# Binding a charged, partly aromatic surface on DsrC

The site on the bacterial sulfur relay protein DsrC posed a problem of mixed chemistry. Lysines, arginines and acidic residues lay close to a tyrosine, a few valines and a stretch of exposed loop backbone. A binder had to cover the nonpolar parts while leaving the charged groups either a suitable partner or access to water.

Target sequence: MAELQVKEGTVEINEDGFLVDPEKWSRDVAEAIARENKVEMSDRHWVVIDYMRKDYQESGKSPTVRRITKNSGVDTKELYKLFPVRPGGTAARIAGVPKPEGCV

Starting minibinder, 81 residues: SNAEWLRILKIIFAQAKSAYDIVKAAKGNASKKQLDHLDEMKEILEDILGENPSDKGDTPELKAMKKEARKLIGKIKALLA

Predicted starting complex, target first:
């Protein structure tokens, strides 16, 4: 378990890098998690993150990579450019949503 | 570019191959999570190939990698059938 520094103090992430308390999520938290995963956020990264949070709120489940690439406006090649290492898991960490099923 | 696309295809292929090997080694005892992950990897592999479907003008490396990816898709379909 680790703590990340954000504008309003610290937040906790678990051993897998996921936000412990989902109520603590903010864009500042997301950028802190992105830095831990060596991701420099761009407008296109936020397209993915905003989609994942909206989809999670509506469905109760974290979206899969395929669901992201079919519905967010970010295709497969671009998703892997934005999140080169395990893009589903990395994007879910930054989005503050649970580890996607089937993502290991 | 084709070089970037090929790099991404190789990443996806390695992930799909790993998922395939796990399910194959389970000999019918794969978990629902493992089967779902393999099916998702197959679909992602199909999707990236669909973004570069024509072999016209491809380097030998690109042609070979596409052939291996199509072969892996076939193996996954047979395993999940």
């Amino acid at each position: 378990m680790a703590e990340l520094q954000v504008k309003e103090g610290t937040v906790e992430i678990n051993e897998d890098g996921f936000l412990v308390d989902p109520e603590k999520w903010s864009r500042d938290v997301a950028e802190a998690i992105a830095r831990e995963n060596k991701v420099e956020m761009s407008d296109r990264h936020w397209v993915v993150i905003d989609y994942m949070r909206k989809d999670y709120q509506e469905s109760g489940k974290s979206p899969t990579v395929r669901r992201i690439t079919k519905n967010s406006g970010v295709d497969t090649k671009e998703l892997y450019k934005l999140f080169p290492v395990r893009p589903g898991g990395t994007a879910a960490r930054i989005a503050g949503v649970p580890k996607p099923e089937g993502c290991v | 570019s084709n070089a970037e696309w090929l790099r991404i295809l190789k990443i996806i292929f390695a992930q799909a191959k790993s998922a395939y090997d796990i399910v194959k080694a389970a000999k019918g005892n794969a978990s629902k999570k493992q089967l779902d992950h393999l099916d998702e990897m197959k679909e992602i592999l199909e999707d990236i190939l669909g973004e570069n479907p024509s072999d016209k003008g491809d380097t030998p490396e690109l042609k070979a990698m596409k052939k291996e990816a199509r072969k892996l898709i076939g193996k996954i379909k047979a395993l999940l059938a």

Every structure and binding effect described here was computed rather than measured.

The binder met the site with two helices. Helix 1 lay against target K77, Y80 and K81, while helix 2 ran from target G102 past R66 to D75 and T76. Each design in this ranked series was made from the best design so far and compared with it.

## Helix 1 against target K77 and Y80

The first design carried I8W in helix 1, and predicted affinity fell sharply. Binder I8 had rested against target K77 and Y80, whereas with tryptophan the model could not place the binder reliably. There were thus no new contacts to interpret, although the indole ring may have been too large for the space. The starting design was kept.

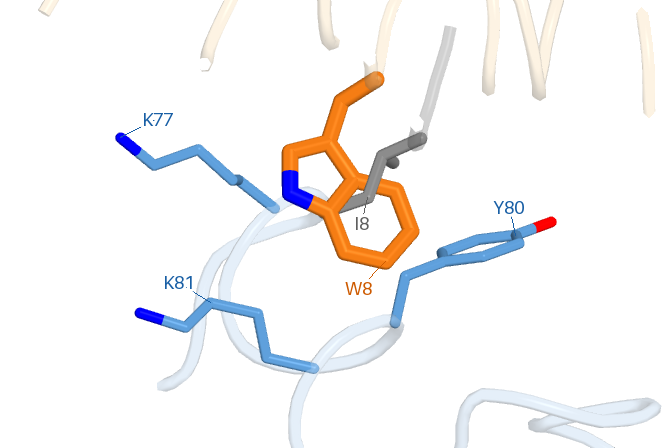
I8W near target K77, Y80 and K81, with the old side chain in gray, the new one in orange and target residues in blue. Here and below, any dashes link polar atoms that lie close in one sampled model; the description keeps to bonds found in a majority of the models.

Combining W5E and I8M gave a design that was inferior by the score. Binder W5 had lain against target K77, but glutamate found no lasting partner. M8 touched target K77 and K81 instead of K77 and Y80, and binder E4 lost its salt bridge to K77. Either change could have been responsible, and neither was kept.

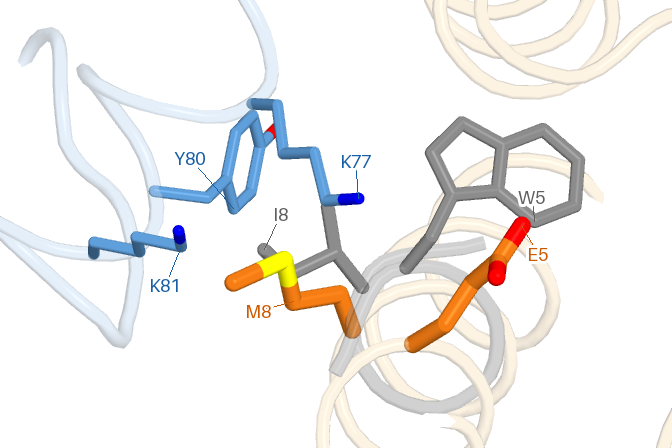
W5E and I8M beside target K77, Y80 and K81.

## Helix 2, from target D75 to the C103 loop

With E51L in helix 2, predicted affinity rose. Binder E51 had formed hydrogen bonds to target T76 and the backbone of T76 and K77, but it also held a negative charge near target D75. Leucine gave up those bonds and stayed against D75, while binder D47 gained a hydrogen bond to T76. Relief of charge repulsion probably outweighed the lost bonds, and E51L was carried forward.

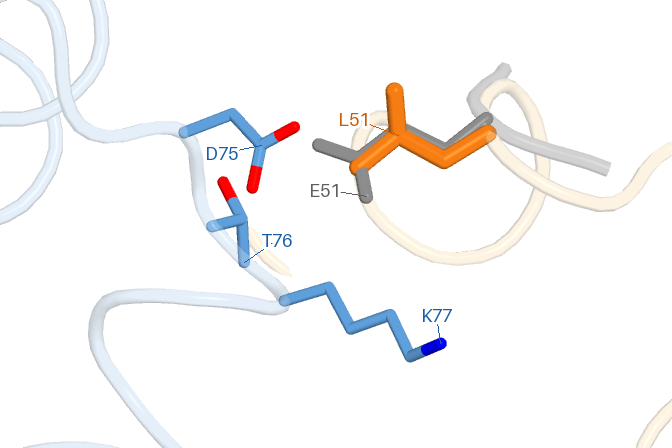
E51L next to target D75, T76 and K77.

The next design paired H37D with L38A and was more likely to bind, by the model. Binder H37 had touched target G102 and V104 and bonded to the G102 backbone. D37 sat against target C103, as binder M41 now did, and binder E4 regained its salt bridge to target K77. Position 38 had no stable target contact before or after. Both changes were carried forward, though neither could be credited alone.

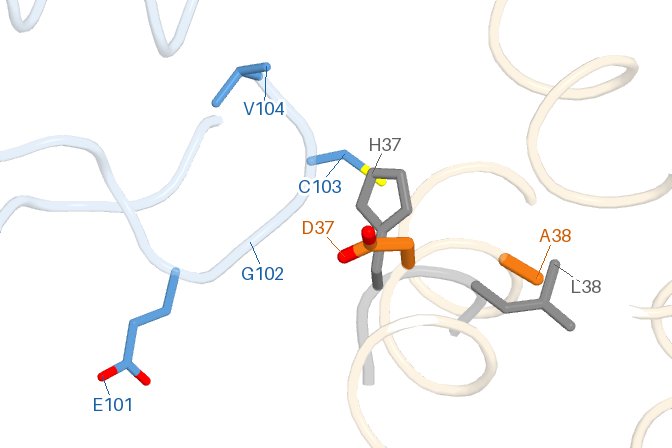
H37D and L38A with target E101, G102, C103 and V104.

E40S, a turn along the same helix, was predicted to be harmful. Binder E40 had lain against target G102 and accepted a hydrogen bond from the C103 backbone. Serine made no persistent contact, probably because it was too short to reach the loop. Glutamate stayed.

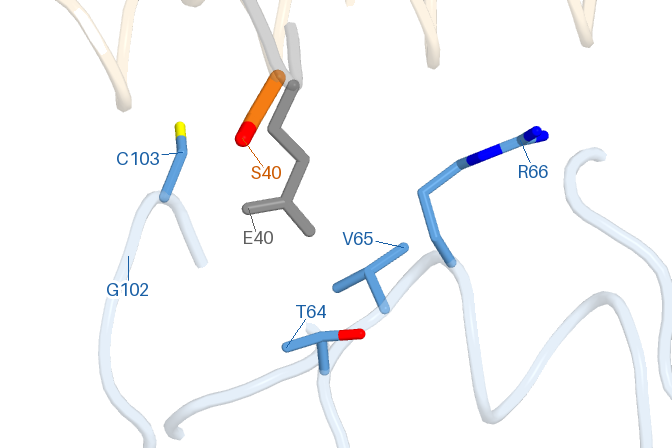
E40S with target T64, V65, R66, G102 and C103.

D37A left predicted affinity about the same. Alanine touched target G102 instead of C103, binder M41 lost its contact with C103, and binder E40 gained a hydrogen bond to the backbone of target V65. The carboxylate at position 37 therefore seemed dispensable, but the best design so far retained D37.

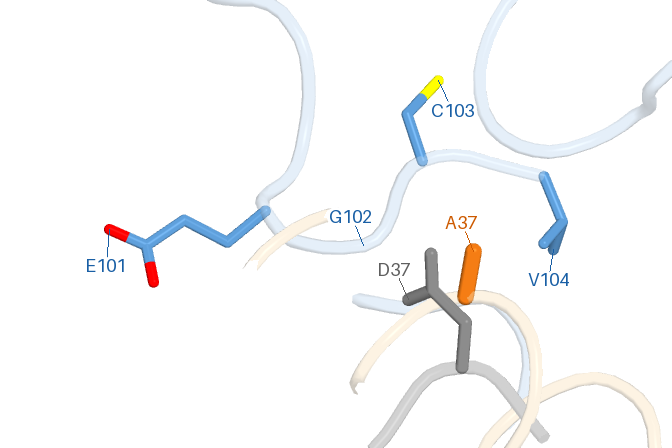
D37A beside the target loop from E101 to V104.

## Facing target K77 and R66

In helix 1, W5Q made the design far less likely to bind, by the model. Glutamine did not maintain the tryptophan's contact with target K77. Binder E4 also lost its hold on that lysine, and binder L51 came away from target D75. A broad ring can cover the hydrocarbon stem of a lysine, and may have steadied K77 for its other partners. W5 was kept.

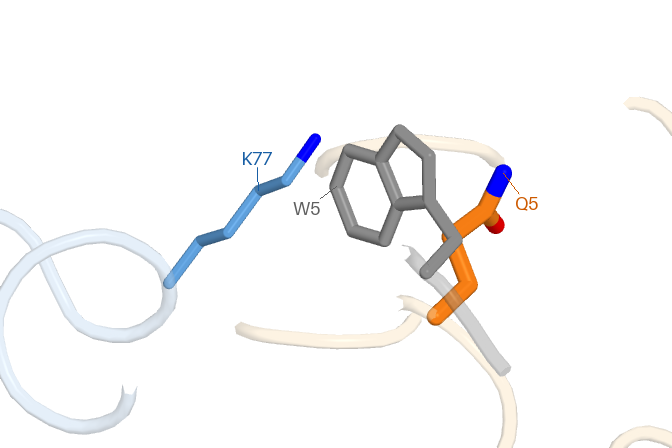
W5Q next to target K77.

The design carrying E43G in helix 2 was superior by the score. Binder E43 had leaned on target R66 and formed a salt bridge with it, whereas glycine only grazed the arginine. Binder L51 gained contact with target T76, and binder D47 lost its hydrogen bond to that threonine. These contacts did not explain the gain, especially as glycine usually destabilizes a helix. E43G was carried forward.

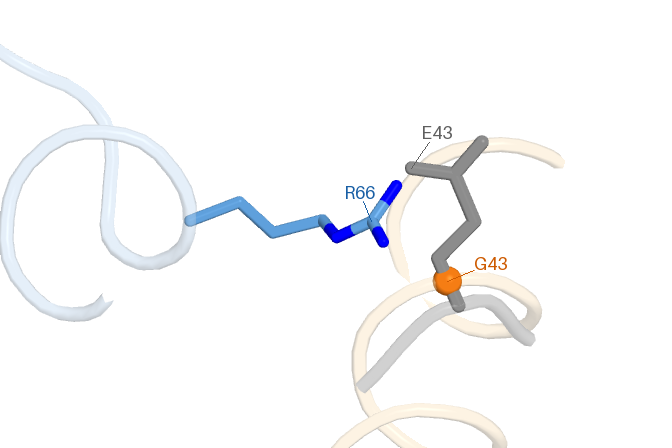
E43G opposite target R66.

## The target's Y80 helix and C103 loop

When I12V in helix 1 was combined with D37L in helix 2, predicted affinity was much lower. The smaller valine still touched target Y80, and leucine met target G102 instead of C103. Binder Q15 lost its contacts with target V85 and V104, and binder K33 lost its hydrogen bond to the backbone of target E101. The effects of the two changes could not be separated, and both were dropped.

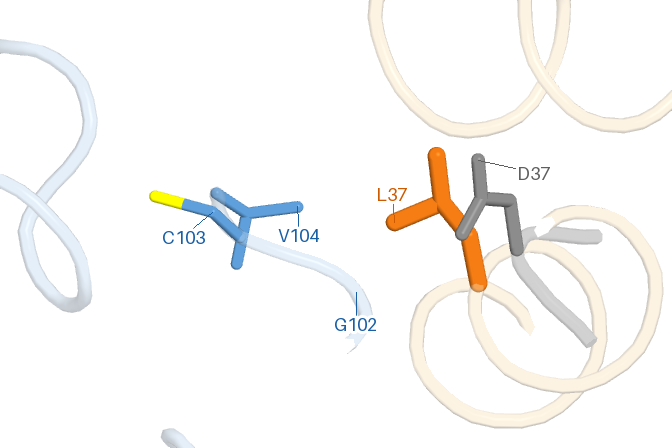
D37L near target G102, C103 and V104.

E4F, near the start of helix 1, was predicted to be very harmful. Binder E4 had lain against target K77 and K81 and formed salt bridges with both. Phenylalanine still touched the lysines but could not pair with their charges, which suggested that contact alone was insufficient here. E4 remained.

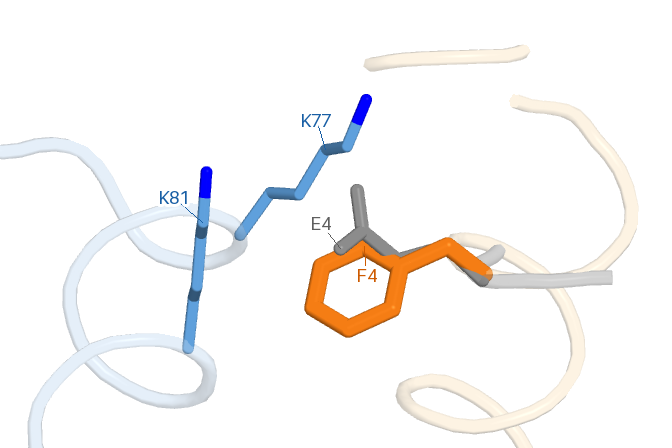
E4F with target K77 and K81.

W5Q was tried again, now with G43 present, and predicted affinity fell steeply. Glutamine again failed to replace the ring's contact with target K77, and binder E40 lost its contacts with target G102 and C103. The preference for tryptophan thus held in both backgrounds, and W5 stayed.

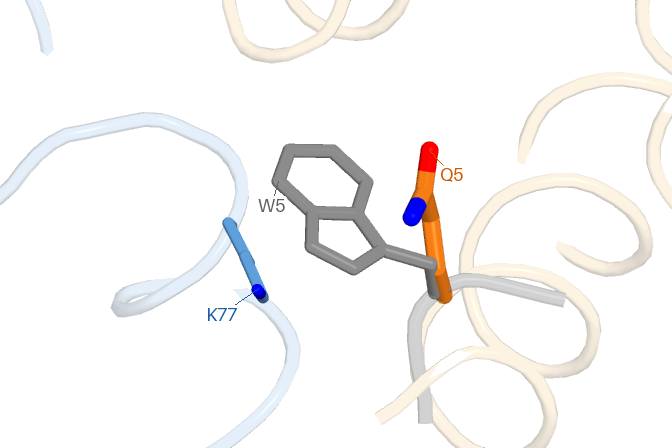
W5Q and the neighboring target K77.

Repeating D37A in the G43 background was predicted to be harmless, with no clear gain. Contact at this position again moved from target C103 to G102. Binder Q15 and K33 lost hydrogen bonds to the target backbone, while binder E40 gained others at target V65 and R66, perhaps in compensation. The best design so far was unchanged.

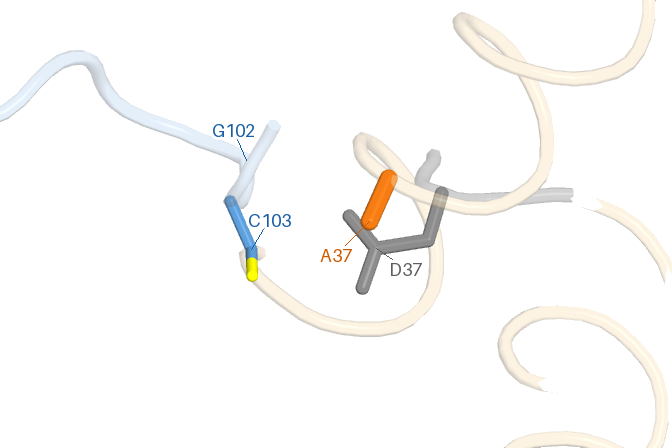
D37A alongside target G102 and C103.

## Around target T76 and K77

With L51Q in helix 2, the design was about as likely to bind, by the model. Leucine had rested against target D75 and T76. Glutamine kept those contacts and added hydrogen bonds to both residues and to the backbone of T76 and K77. Since a polar and a nonpolar neutral residue did similarly well, the earlier gain from E51L probably came from removing the charge. L51 was retained.

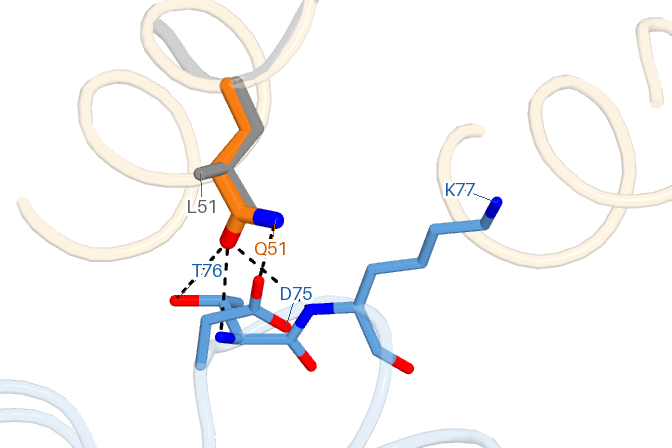
L51Q beside target D75, T76 and K77.

A turn earlier in the helix, I48L gave lower predicted affinity. Both isomers touched target T76 and K77, but elsewhere binder Q15 lost its contacts with target V85 and V104, and binder I44 gained one with target Y80. Moving the side chain's branch point may have altered how the helices sat on the target. I48 was kept.

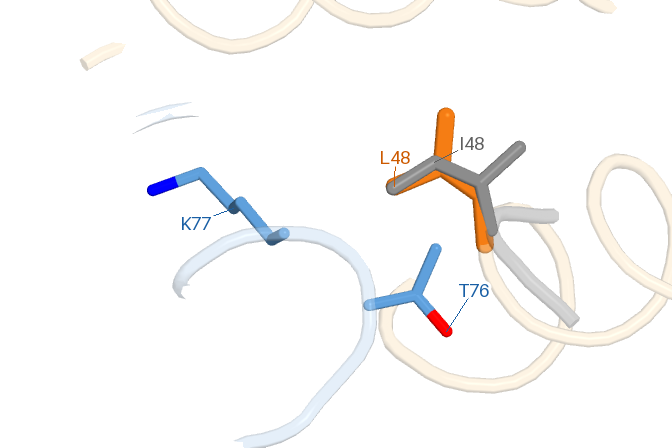
I48L against target T76 and K77.

The design with W5K in helix 1 was inferior by the score. Lysine only brushed target K77, where tryptophan had made steady contact. Charge repulsion was unlikely to be the whole explanation, because neutral glutamine had also fared poorly. Loss of the ring was common to every replacement at this position, and W5 stayed.

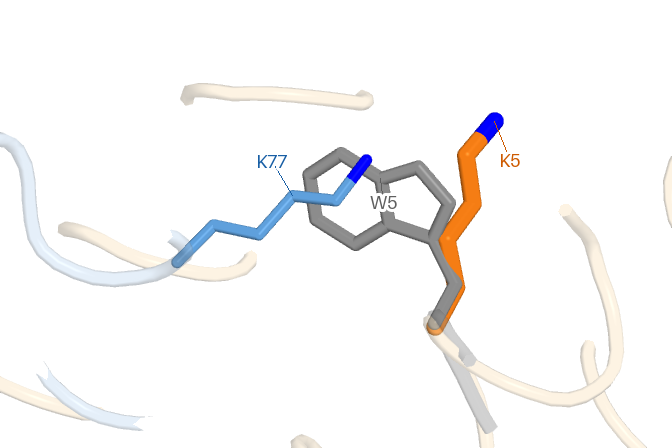
W5K facing target K77.

## Polar contacts with the target's loops and R66

Shortening a helix 1 side chain with Q15N left predicted affinity essentially level. Binder Q15 had touched target V104 and formed hydrogen bonds to Y80 and the V85 backbone. Asparagine bonded to the backbone of target V85 and C103, and binder K33 gained a salt bridge with target E101. Either amide seemed able to find partners here, and Q15 was retained.

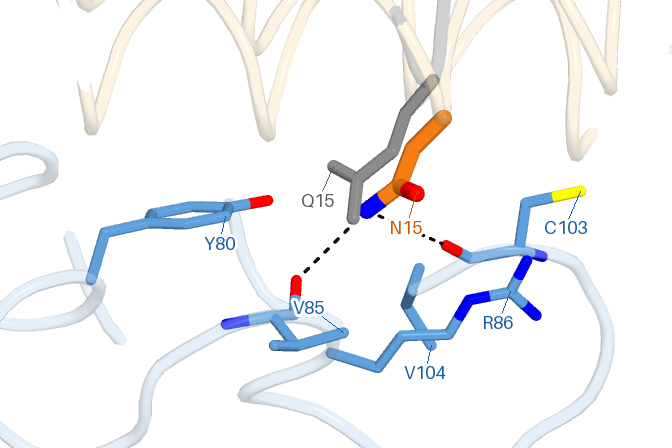
Q15N among target Y80, V85, R86, C103 and V104.

E40P together with I48L made the design much less likely to bind, by the model. Proline lost the glutamate's contacts with target G102 and C103 and scarcely reached R66, while L48 still met target T76 and K77. The drop exceeded that of I48L alone, suggesting an added cost from proline, which lacks glutamate's reach and can distort a helix. Neither change was kept.

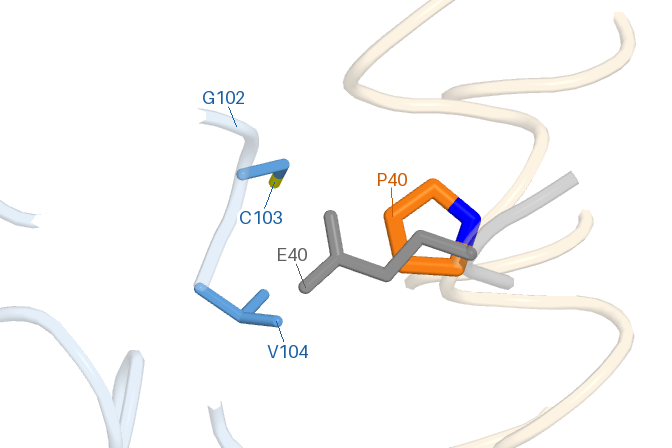
E40P near target G102, C103 and V104.

D47E together with I48L was far inferior by the score. E47 preserved the aspartate's salt bridge to target R66 and added hydrogen bonds to target T69 and T76, while L48 kept the isoleucine's partners. Because I48L alone had cost less, the longer acid probably added a penalty in this pairing, though its contacts did not show why. Both changes were dropped.

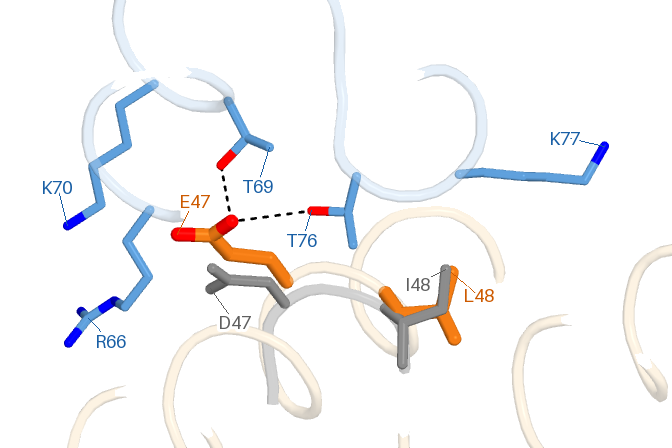
D47E and I48L with target R66, T69, K70, T76 and K77.

## The whole interface

The best design overall carried E51L, H37D, L38A and E43G. Its predicted affinity was far higher than that of the starting design, and its interface was modelled with confidence.

Final sequence: SNAEWLRILKIIFAQAKSAYDIVKAAKGNASKKQLDDADEMKGILEDILGLNPSDKGDTPELKAMKKEARKLIGKIKALLA

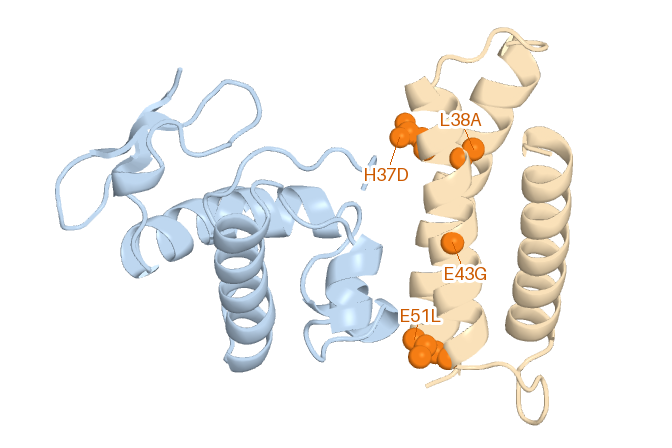
The final complex, with the target in pale blue, the binder in pale orange and the side chains that differ from the start as orange spheres.

On helix 1, the predictions favored an acid at binder position 4 to pair with target K77 and K81, and tryptophan at position 5 to lie against K77. Isoleucines at 8, 11 and 12 covered target Y80, although I11 was never varied and I12 changed only in a pair. Either glutamine or asparagine served at position 15.

On helix 2, they favored glutamate at position 40, long enough to reach the target backbone, and isoleucine at 48 against target T76 and K77. Position 51 did best with a neutral side chain beside target D75, and glycine was preferred to glutamate at 43. Position 37 accepted aspartate or alanine. Binder M41 and I44, both unvaried, supplied nonpolar contact, while binder D47 paired with target R66.

The predictions argued against tryptophan at 8, loss of the ring at 5 or the acid at 4 or 40, leucine at 48, and a negative charge at 51. They also gave no reason to collect polar contacts for their own sake, since the value of a salt bridge or hydrogen bond depended on where it sat.